The target was the protein with UniProt accession Q56419, possibly a single domain of it.

Target sequence: MEGRTLEEVQEEVFKRHGVLVPKKELEDLAKALEEAGLLLTEKVEARLKEEEEKLKRERPMRLAGLSYPEGEREARAFLEAFRASYPGEGEEARVLLMPHLEPSRVPEVYGAALAALEKTPPPERIYLVGVAHRPLKEKAAALPVPFQTPFGPALPDLPALQALDALLPFELFNTPLAFREEHSLELPLFFLKGRFPEARVLPLLVARRSPELGEALKVVLRDFPGLLVLAVDLSHVGPRFGDTPLTRTLAEEARRRDLGFLERLAEGEPEAALAFLGANPTRIDGVEVVASLLPLLRERKGKVLAHRLDLEAPTLSAVGAGTLVL

Starting minibinder sequence: GSEDLEEELEQAIEEAEELAEQVEEHEEAGRVDEAIRAYYRLVKELAQISEAARRLGDEELFERAWREAIKAYARAAELWEETK

Co-folded model of the target and the binder:
């Protein structure tokens, strides 16, 4: 109704339907719709506040029964099936790059991550760094609460989180609601908690490049050693991501771009890996995470264990996923 | 670098000086938990000073404030270890 008088609306209804609606009824309807909109806004705000308060105590599963089984027994069988989908051997990881794409779409890439974890001594804690898909108040954030999994709660490493917060020029615990539906933490955490049930977790999100985070983590990791996990996807190409329709040529280029990026990371050259992406670093999901964590990636050599460019034929689009150990 | 950033830096320096005095008082009084909390606040102010200096192009202050943050952090870690 915006931009129209009530008389214009009344006339249009009459032309289309042959019914003359009195002006007062249109005025009453407009007021009722406005009041309903205000009530809906108040209800949404109250619910968000309630959810925020719940998130200060724990982060519940959001993807159980959707992306992985809810029951512990079924969840363990799920892990074994994913491990079996990767026929290779893993390598020990001090840093693990793994995807957060829907697991059933890239099973051998998650299987490669499990193979790496098999070769990795159980860490006391895991620094799990995902990509914020919702805005953060700062460049990065953490949520210092238990994250529920089918394998029990992944407990936060509160001393390490507090030390990290102290070393940052901004408040680390800043946007609880951004964690509510954040699959870039929940999906990798399922695999990590299943393999390392005793490890505590630092659940971290990056929204924008934060060199401060990398420098602070370098300090904290010396006192609180653990496994660093970069939970990032790779190329995002095609119309679903605002690009041209995917062709075989463009898919081959995306695959080569993903592999070139991963290979340079595996050489201990994260700046070269970022430069390789050229002028369009946003074509890879994890760029902001890598750019933030440069001090932790330099001179650390490793191996690319797996890669898949997952094709979405109906949307003419694709998402890359990889597993890298350093 | 703007007038707001320079004012932010000045405020952080003043706060860091106050926190350093609080830390000293808490340690002398044997209030270890309060000292640790004050140390962590001091670390955060020093990290803010370091970042503000970096944005202003003051490389010397940037590096010095970061080293002081690491020193304060290390002292807090020592106190924490002593109370385990």

All structures were predicted, and each effect on binding was computed from the modelled interface rather than measured.

## Mutant 1: Y73H

With the swap Y73H, in the binder's third helix, computed binding went up slightly. Tyr73 had rested against the target's Ala163, Leu167, Val219 and Asp223, with a hydrogen bond to Asp223. The smaller histidine ring kept that bond, gave up Ala163 and reached the target's Val220 and Phe224.

Elsewhere, the binder's Ala47, Ala77 and Trp80 came into contact with the target's Leu167, Phe224 and Pro159, respectively. A shorter side chain that could still hydrogen bond may have let the helices settle closer to the target. This mutant became the baseline.

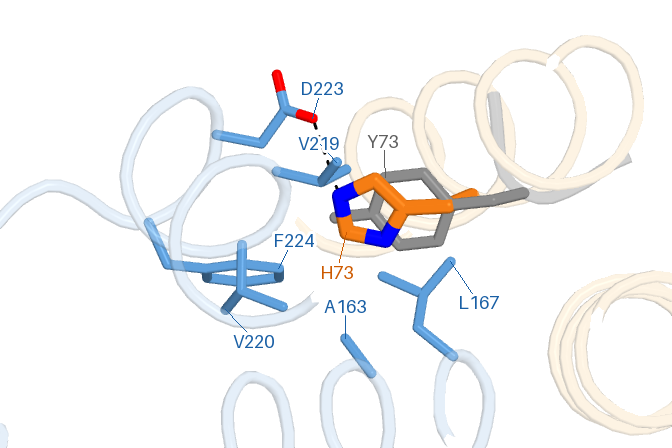
The Y73H swap, with the old side chain in gray, the new one in orange and target residues Ala163, Leu167, Val219, Val220, Asp223 and Phe224 in blue. Throughout, dashed lines are the polar contacts of just the one model drawn; the description keeps to bonds found in a majority of the models.

## Mutant 2: A47Y

The predicted effect of A47Y, in the second helix, was strongly negative. In the baseline, the methyl group of Ala47 lay against the target's Leu167. With tyrosine there, the binder could not be placed reliably, so there were no trustworthy new contacts to compare. The ring was probably too large for the space between the helix and the target. The baseline kept Ala47.

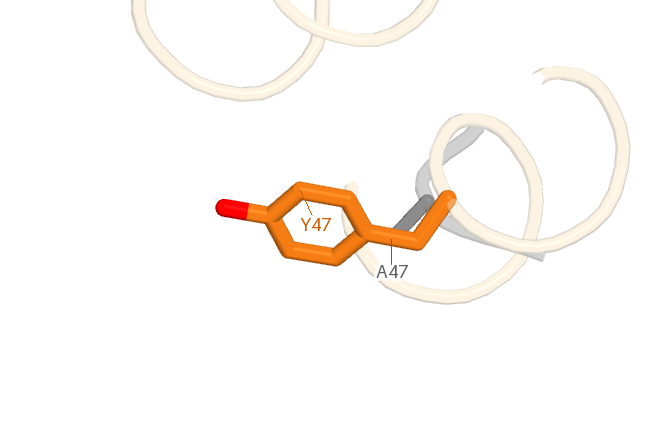
The A47Y swap, with the old binder overlaid on the new pose and no target residue near enough to draw.

## Mutant 3: Y40K and V43G

Together, the second-helix swaps Y40K and V43G were expected to reduce affinity greatly. Tyr40 had covered the target's Gln162, Ala163 and Ala166, while Val43 had touched its Ala166 and Leu167. The mutant gave no dependable model of the complex.

Lysine put a charge where a ring had met a mostly nonpolar patch, and glycine removed a side chain and tends to loosen helices. Either swap, or both, could have been responsible, and neither was kept.

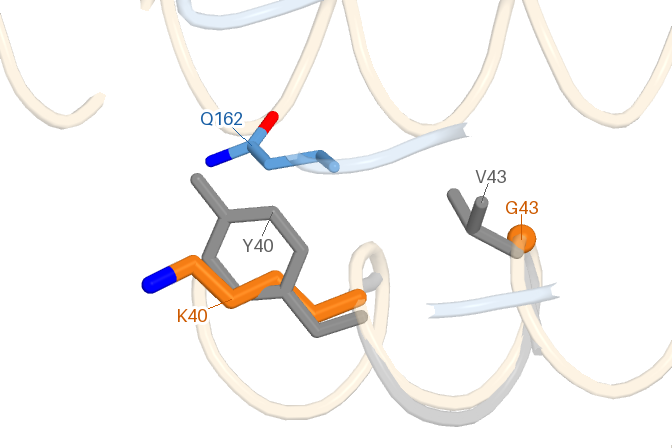
The Y40K and V43G swaps with target Gln162, the old binder superimposed on the new pose.

## Mutant 4: A47L

Computed binding went down sharply with A47L, in the second helix. Leucine might seem a natural partner for the target's Leu167, which Ala47 touched, but the prediction settled on no convincing arrangement. Since an aliphatic side chain fared as poorly as tyrosine, the likely obstacle was bulk. The baseline was unchanged.

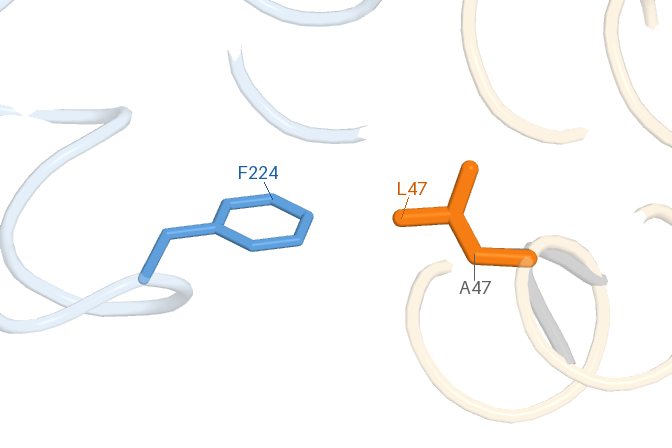
The A47L swap with target Phe224, the old binder overlaid on the new pose.

## Mutant 5: V43A and A74D

Pairing V43A in the second helix with A74D in the third had a positive predicted effect. Ala43 still touched the target's Ala166, though it no longer reached Leu167 as valine had. Ala74 had only grazed the target's Asp223, whereas Asp74 formed a salt bridge with the neighboring Arg222.

Asp74 also lay close to the like charge of Asp223, and the binder's His73 lost its packing against the target's Val220, Asp223 and Phe224 while keeping its hydrogen bond. The salt bridge may have outweighed these costs, or the smaller residue at position 43 may have eased the fit. Neither swap was tested alone, and both entered the baseline.

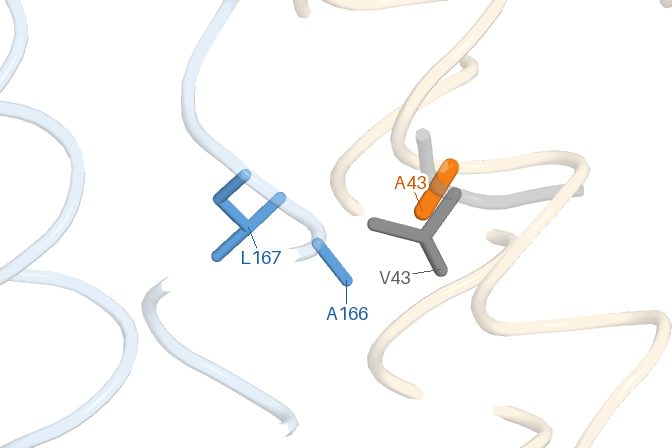
The V43A swap with target residues Ala166 and Leu167.

## Mutant 6: W66N and W80L

The third-helix swaps W66N and W80L sent computed binding far down. Trp66 had lain across the target's Leu167 and Glu215, and Trp80 had met its Pro159. Where the mutant would sit was uncertain. Replacing both broad rings, one with a small polar group, probably removed too much nonpolar surface, although the share of each swap was unknown. Both tryptophans stayed in the baseline.

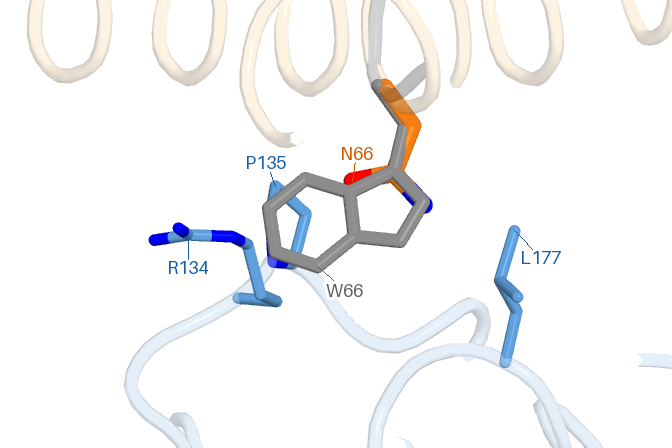
The W66N swap with target Arg134, Pro135 and Leu177, the old binder superimposed on the new pose.

## Mutant 7: A43V and H73A

For A43V combined with H73A, the predicted effect was strongly negative. In the baseline, Ala43 touched the target's Ala166, and His73 sat against the target's Leu167 and Val219 while hydrogen bonding to Asp223. No reliable complex emerged for the mutant.

Alanine at position 73 could supply neither a ring nor a side-chain hydrogen bond, a plausible cause of the loss. However, valine had returned to position 43 at the same time and could have contributed. Neither swap was carried forward.

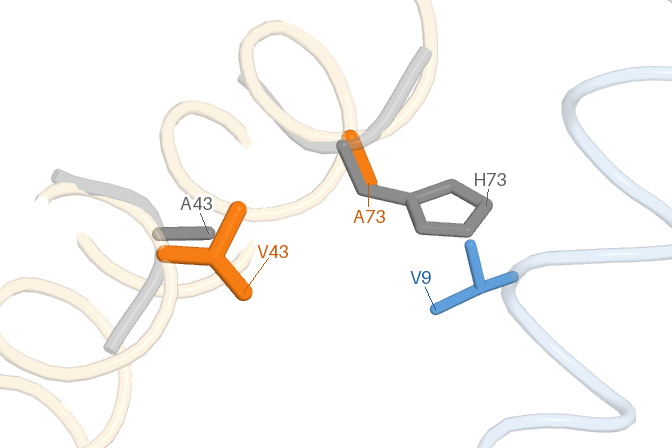
The H73A and A43V swaps with target Val9, the old binder overlaid on the new pose.

## Mutant 8: A47D

A47D was expected to reduce affinity by a wide margin. It put a carboxylate where a methyl group had met the target's Leu167, and the binder's position became uncertain. Burying a charge against a nonpolar side chain is costly. Aspartate, like tyrosine and leucine, is also larger than alanine, so crowding could account for all three results. Ala47 was retained.

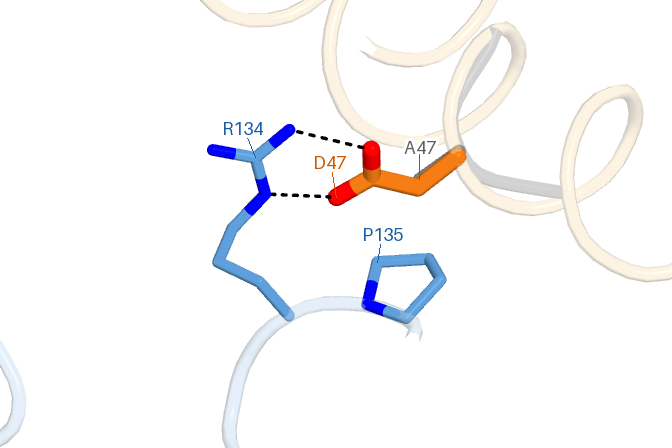
The A47D swap with target Arg134 and Pro135, the old binder superimposed on the new pose.

## Mutant 9: A43V and W66Y

Computed binding went down steeply when A43V was paired with W66Y. The baseline's Ala43 had contacted the target's Ala166, and its Trp66 the target's Leu167 and Glu215. The new model was too uncertain to show what replaced those contacts.

Tyrosine is aromatic but smaller and more polar than tryptophan, and may have covered this patch less well. Valine at position 43, shared with mutant 7, was also a possible cause, although the starting design had accommodated it. The baseline stayed as it was.

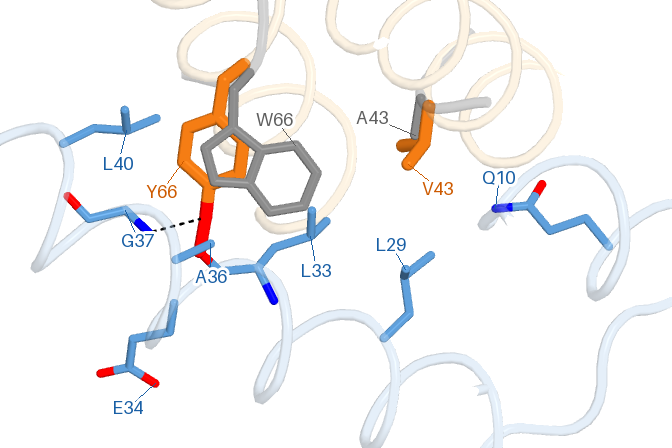
The W66Y and A43V swaps with target residues including Gln10, Leu29, Leu33 and Leu40, the old binder overlaid on the new pose.

## Mutant 10: Q48R and A77V

Together, Q48R in the second helix and A77V in the third were expected to enhance affinity greatly. Gln48 had leaned on the target's Pro169. The longer, positively charged arginine preserved that contact and added a salt bridge to the target's Glu171.

Ala77 had only brushed the target's Asp223 in the baseline, while the larger, nonpolar Val77 packed against its Phe224. The binder's Trp80 now reached Phe224 as well. Both the charge pair and the added hydrophobic contact plausibly helped, but their contributions could not be separated. Both swaps joined the baseline.

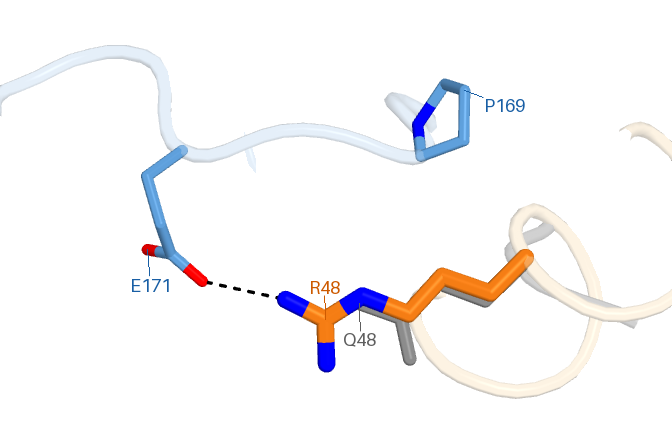
The Q48R swap with target residues Pro169 and Glu171.

## Mutant 11: E51A

E51A, in the second helix, left computed binding essentially unchanged. Glu51 had touched the target's Pro169 while lying near the like charge of its Glu212. Alanine kept the proline contact and removed the close pairing of negative charges. The lack of a gain suggested that any repulsion was mild, perhaps screened by water. The baseline kept Glu51.

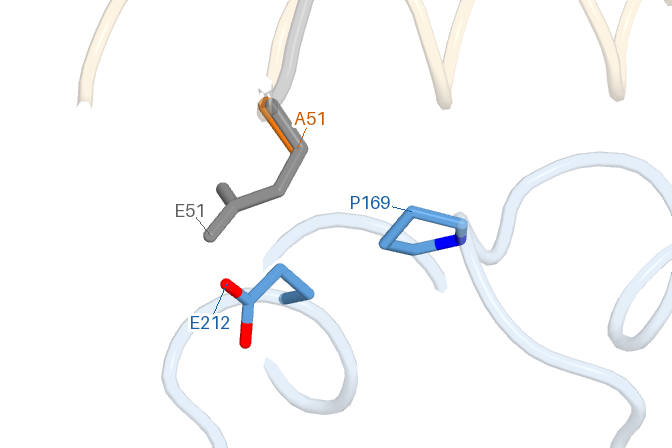
The E51A swap with target residues Pro169 and Glu212.

## Mutant 12: R48Q and D74K

The combination of R48Q and D74K had a large negative predicted effect. Gln48 still rested on the target's Pro169 but lacked arginine's salt bridge to Glu171. In the third helix, Lys74 traded aspartate's bridge to the target's Arg222 for one to Asp223.

That new pairing, even with the repulsion from Asp223 gone, apparently did not make up for the bridges given up. The result was consistent with a role for Arg48, Asp74 or both, and the baseline retained them.

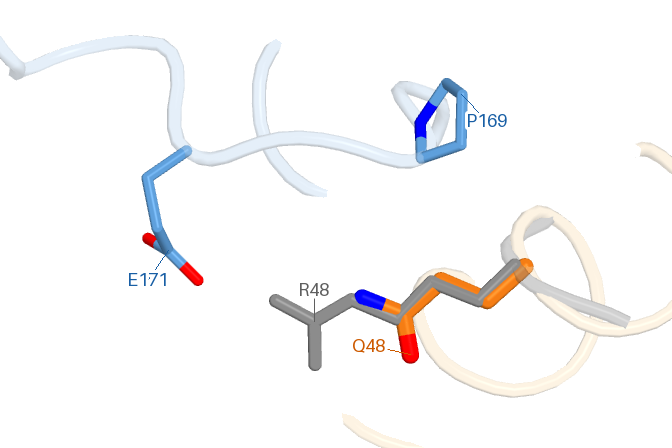
The R48Q swap with target residues Pro169 and Glu171.

## Mutant 13: W80Y

The predicted effect of W80Y, near the end of the third helix, was about neutral. Trp80 had touched the target's Pro159 and Phe224, and tyrosine reached only Pro159. The lost contact seemed dispensable, possibly because the binder's Val77 already covered Phe224. With no clear gain, Trp80 remained in the baseline.

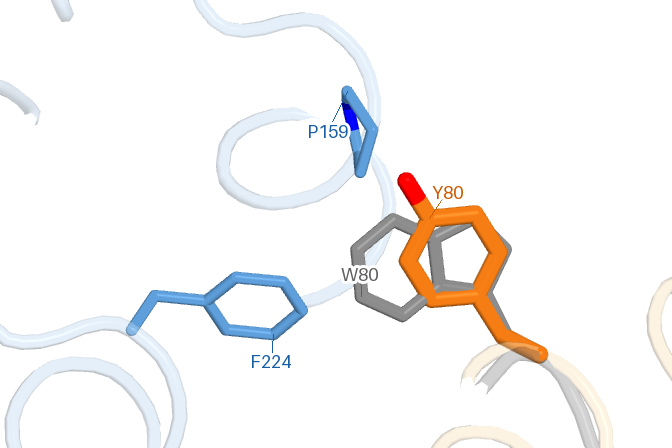
The W80Y swap with target residues Pro159 and Phe224.

## Mutant 14: A43S

With A43S, in the second helix, computed binding went far down. Ala43 had sat against the target's Ala166, and the serine mutant could not be positioned with any certainty. A hydroxyl may be poorly suited to this nonpolar spot, and serine favors helices less than alanine does. The contacts alone did not explain so large an effect from so small a change. The swap was not kept.

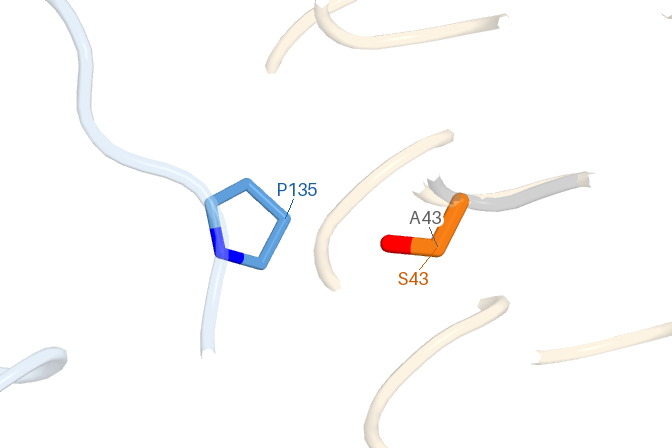
The A43S swap with target Pro135, the old binder superimposed on the new pose.

## The resulting design

Mutant 10 was the best overall, with computed binding far above that of the starting design. It carried V43A, Q48R, Y73H, A74D and A77V, and its interface was predicted with confidence.

Final sequence: GSEDLEEELEQAIEEAEELAEQVEEHEEAGRVDEAIRAYYRLAKELARISEAARRLGDEELFERAWREAIKAHDRAVELWEETK

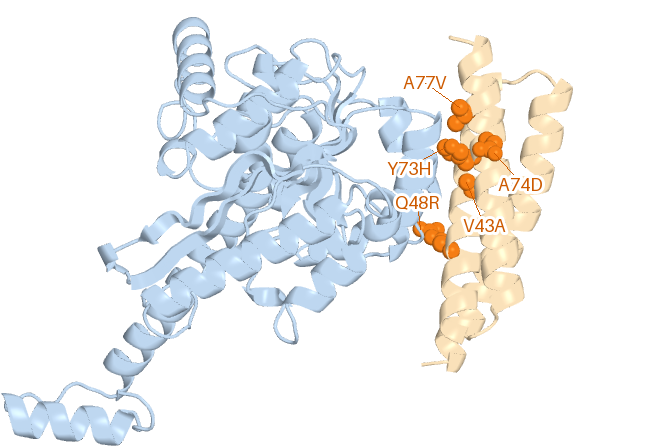
The whole final complex, with the target in pale blue, the binder in pale orange and the side chains that differ from the start as orange spheres.

## What the predictions favored

On the binder's second helix, the predictions favored small nonpolar residues at positions 43 and 47, where alanines met the target's Ala166 and Leu167. Beside them, Tyr40 covered the target's Ala163 and Ala166, and a long positive side chain, Arg48, reached its Glu171. The binder's Lys44 hydrogen bonded to the target's backbone at Asp165, Leu168 and Phe170 and formed a salt bridge with Asp165. It looked central but was never varied.

On the third helix, the favored design placed Trp66 against the target's Leu167, Glu215 and Ala216, and the untested Ile70 against its Val219. It also had a compact hydrogen-bonding ring at position 73 for the target's Asp223, an acid at 74 for Arg222 and a modest hydrophobic side chain at 77 for Phe224. Binder position 51 accepted glutamate or alanine, and position 80 tryptophan or tyrosine.

The clearest things to avoid, each predicted from a single swap, were bulky or acidic residues at binder position 47 and serine at 43. The predictions also disfavored mutants that replaced Tyr40 or Trp66, cut His73 back to alanine, restored Val43, or gave up Arg48 and Asp74, although those changes were only tested in pairs.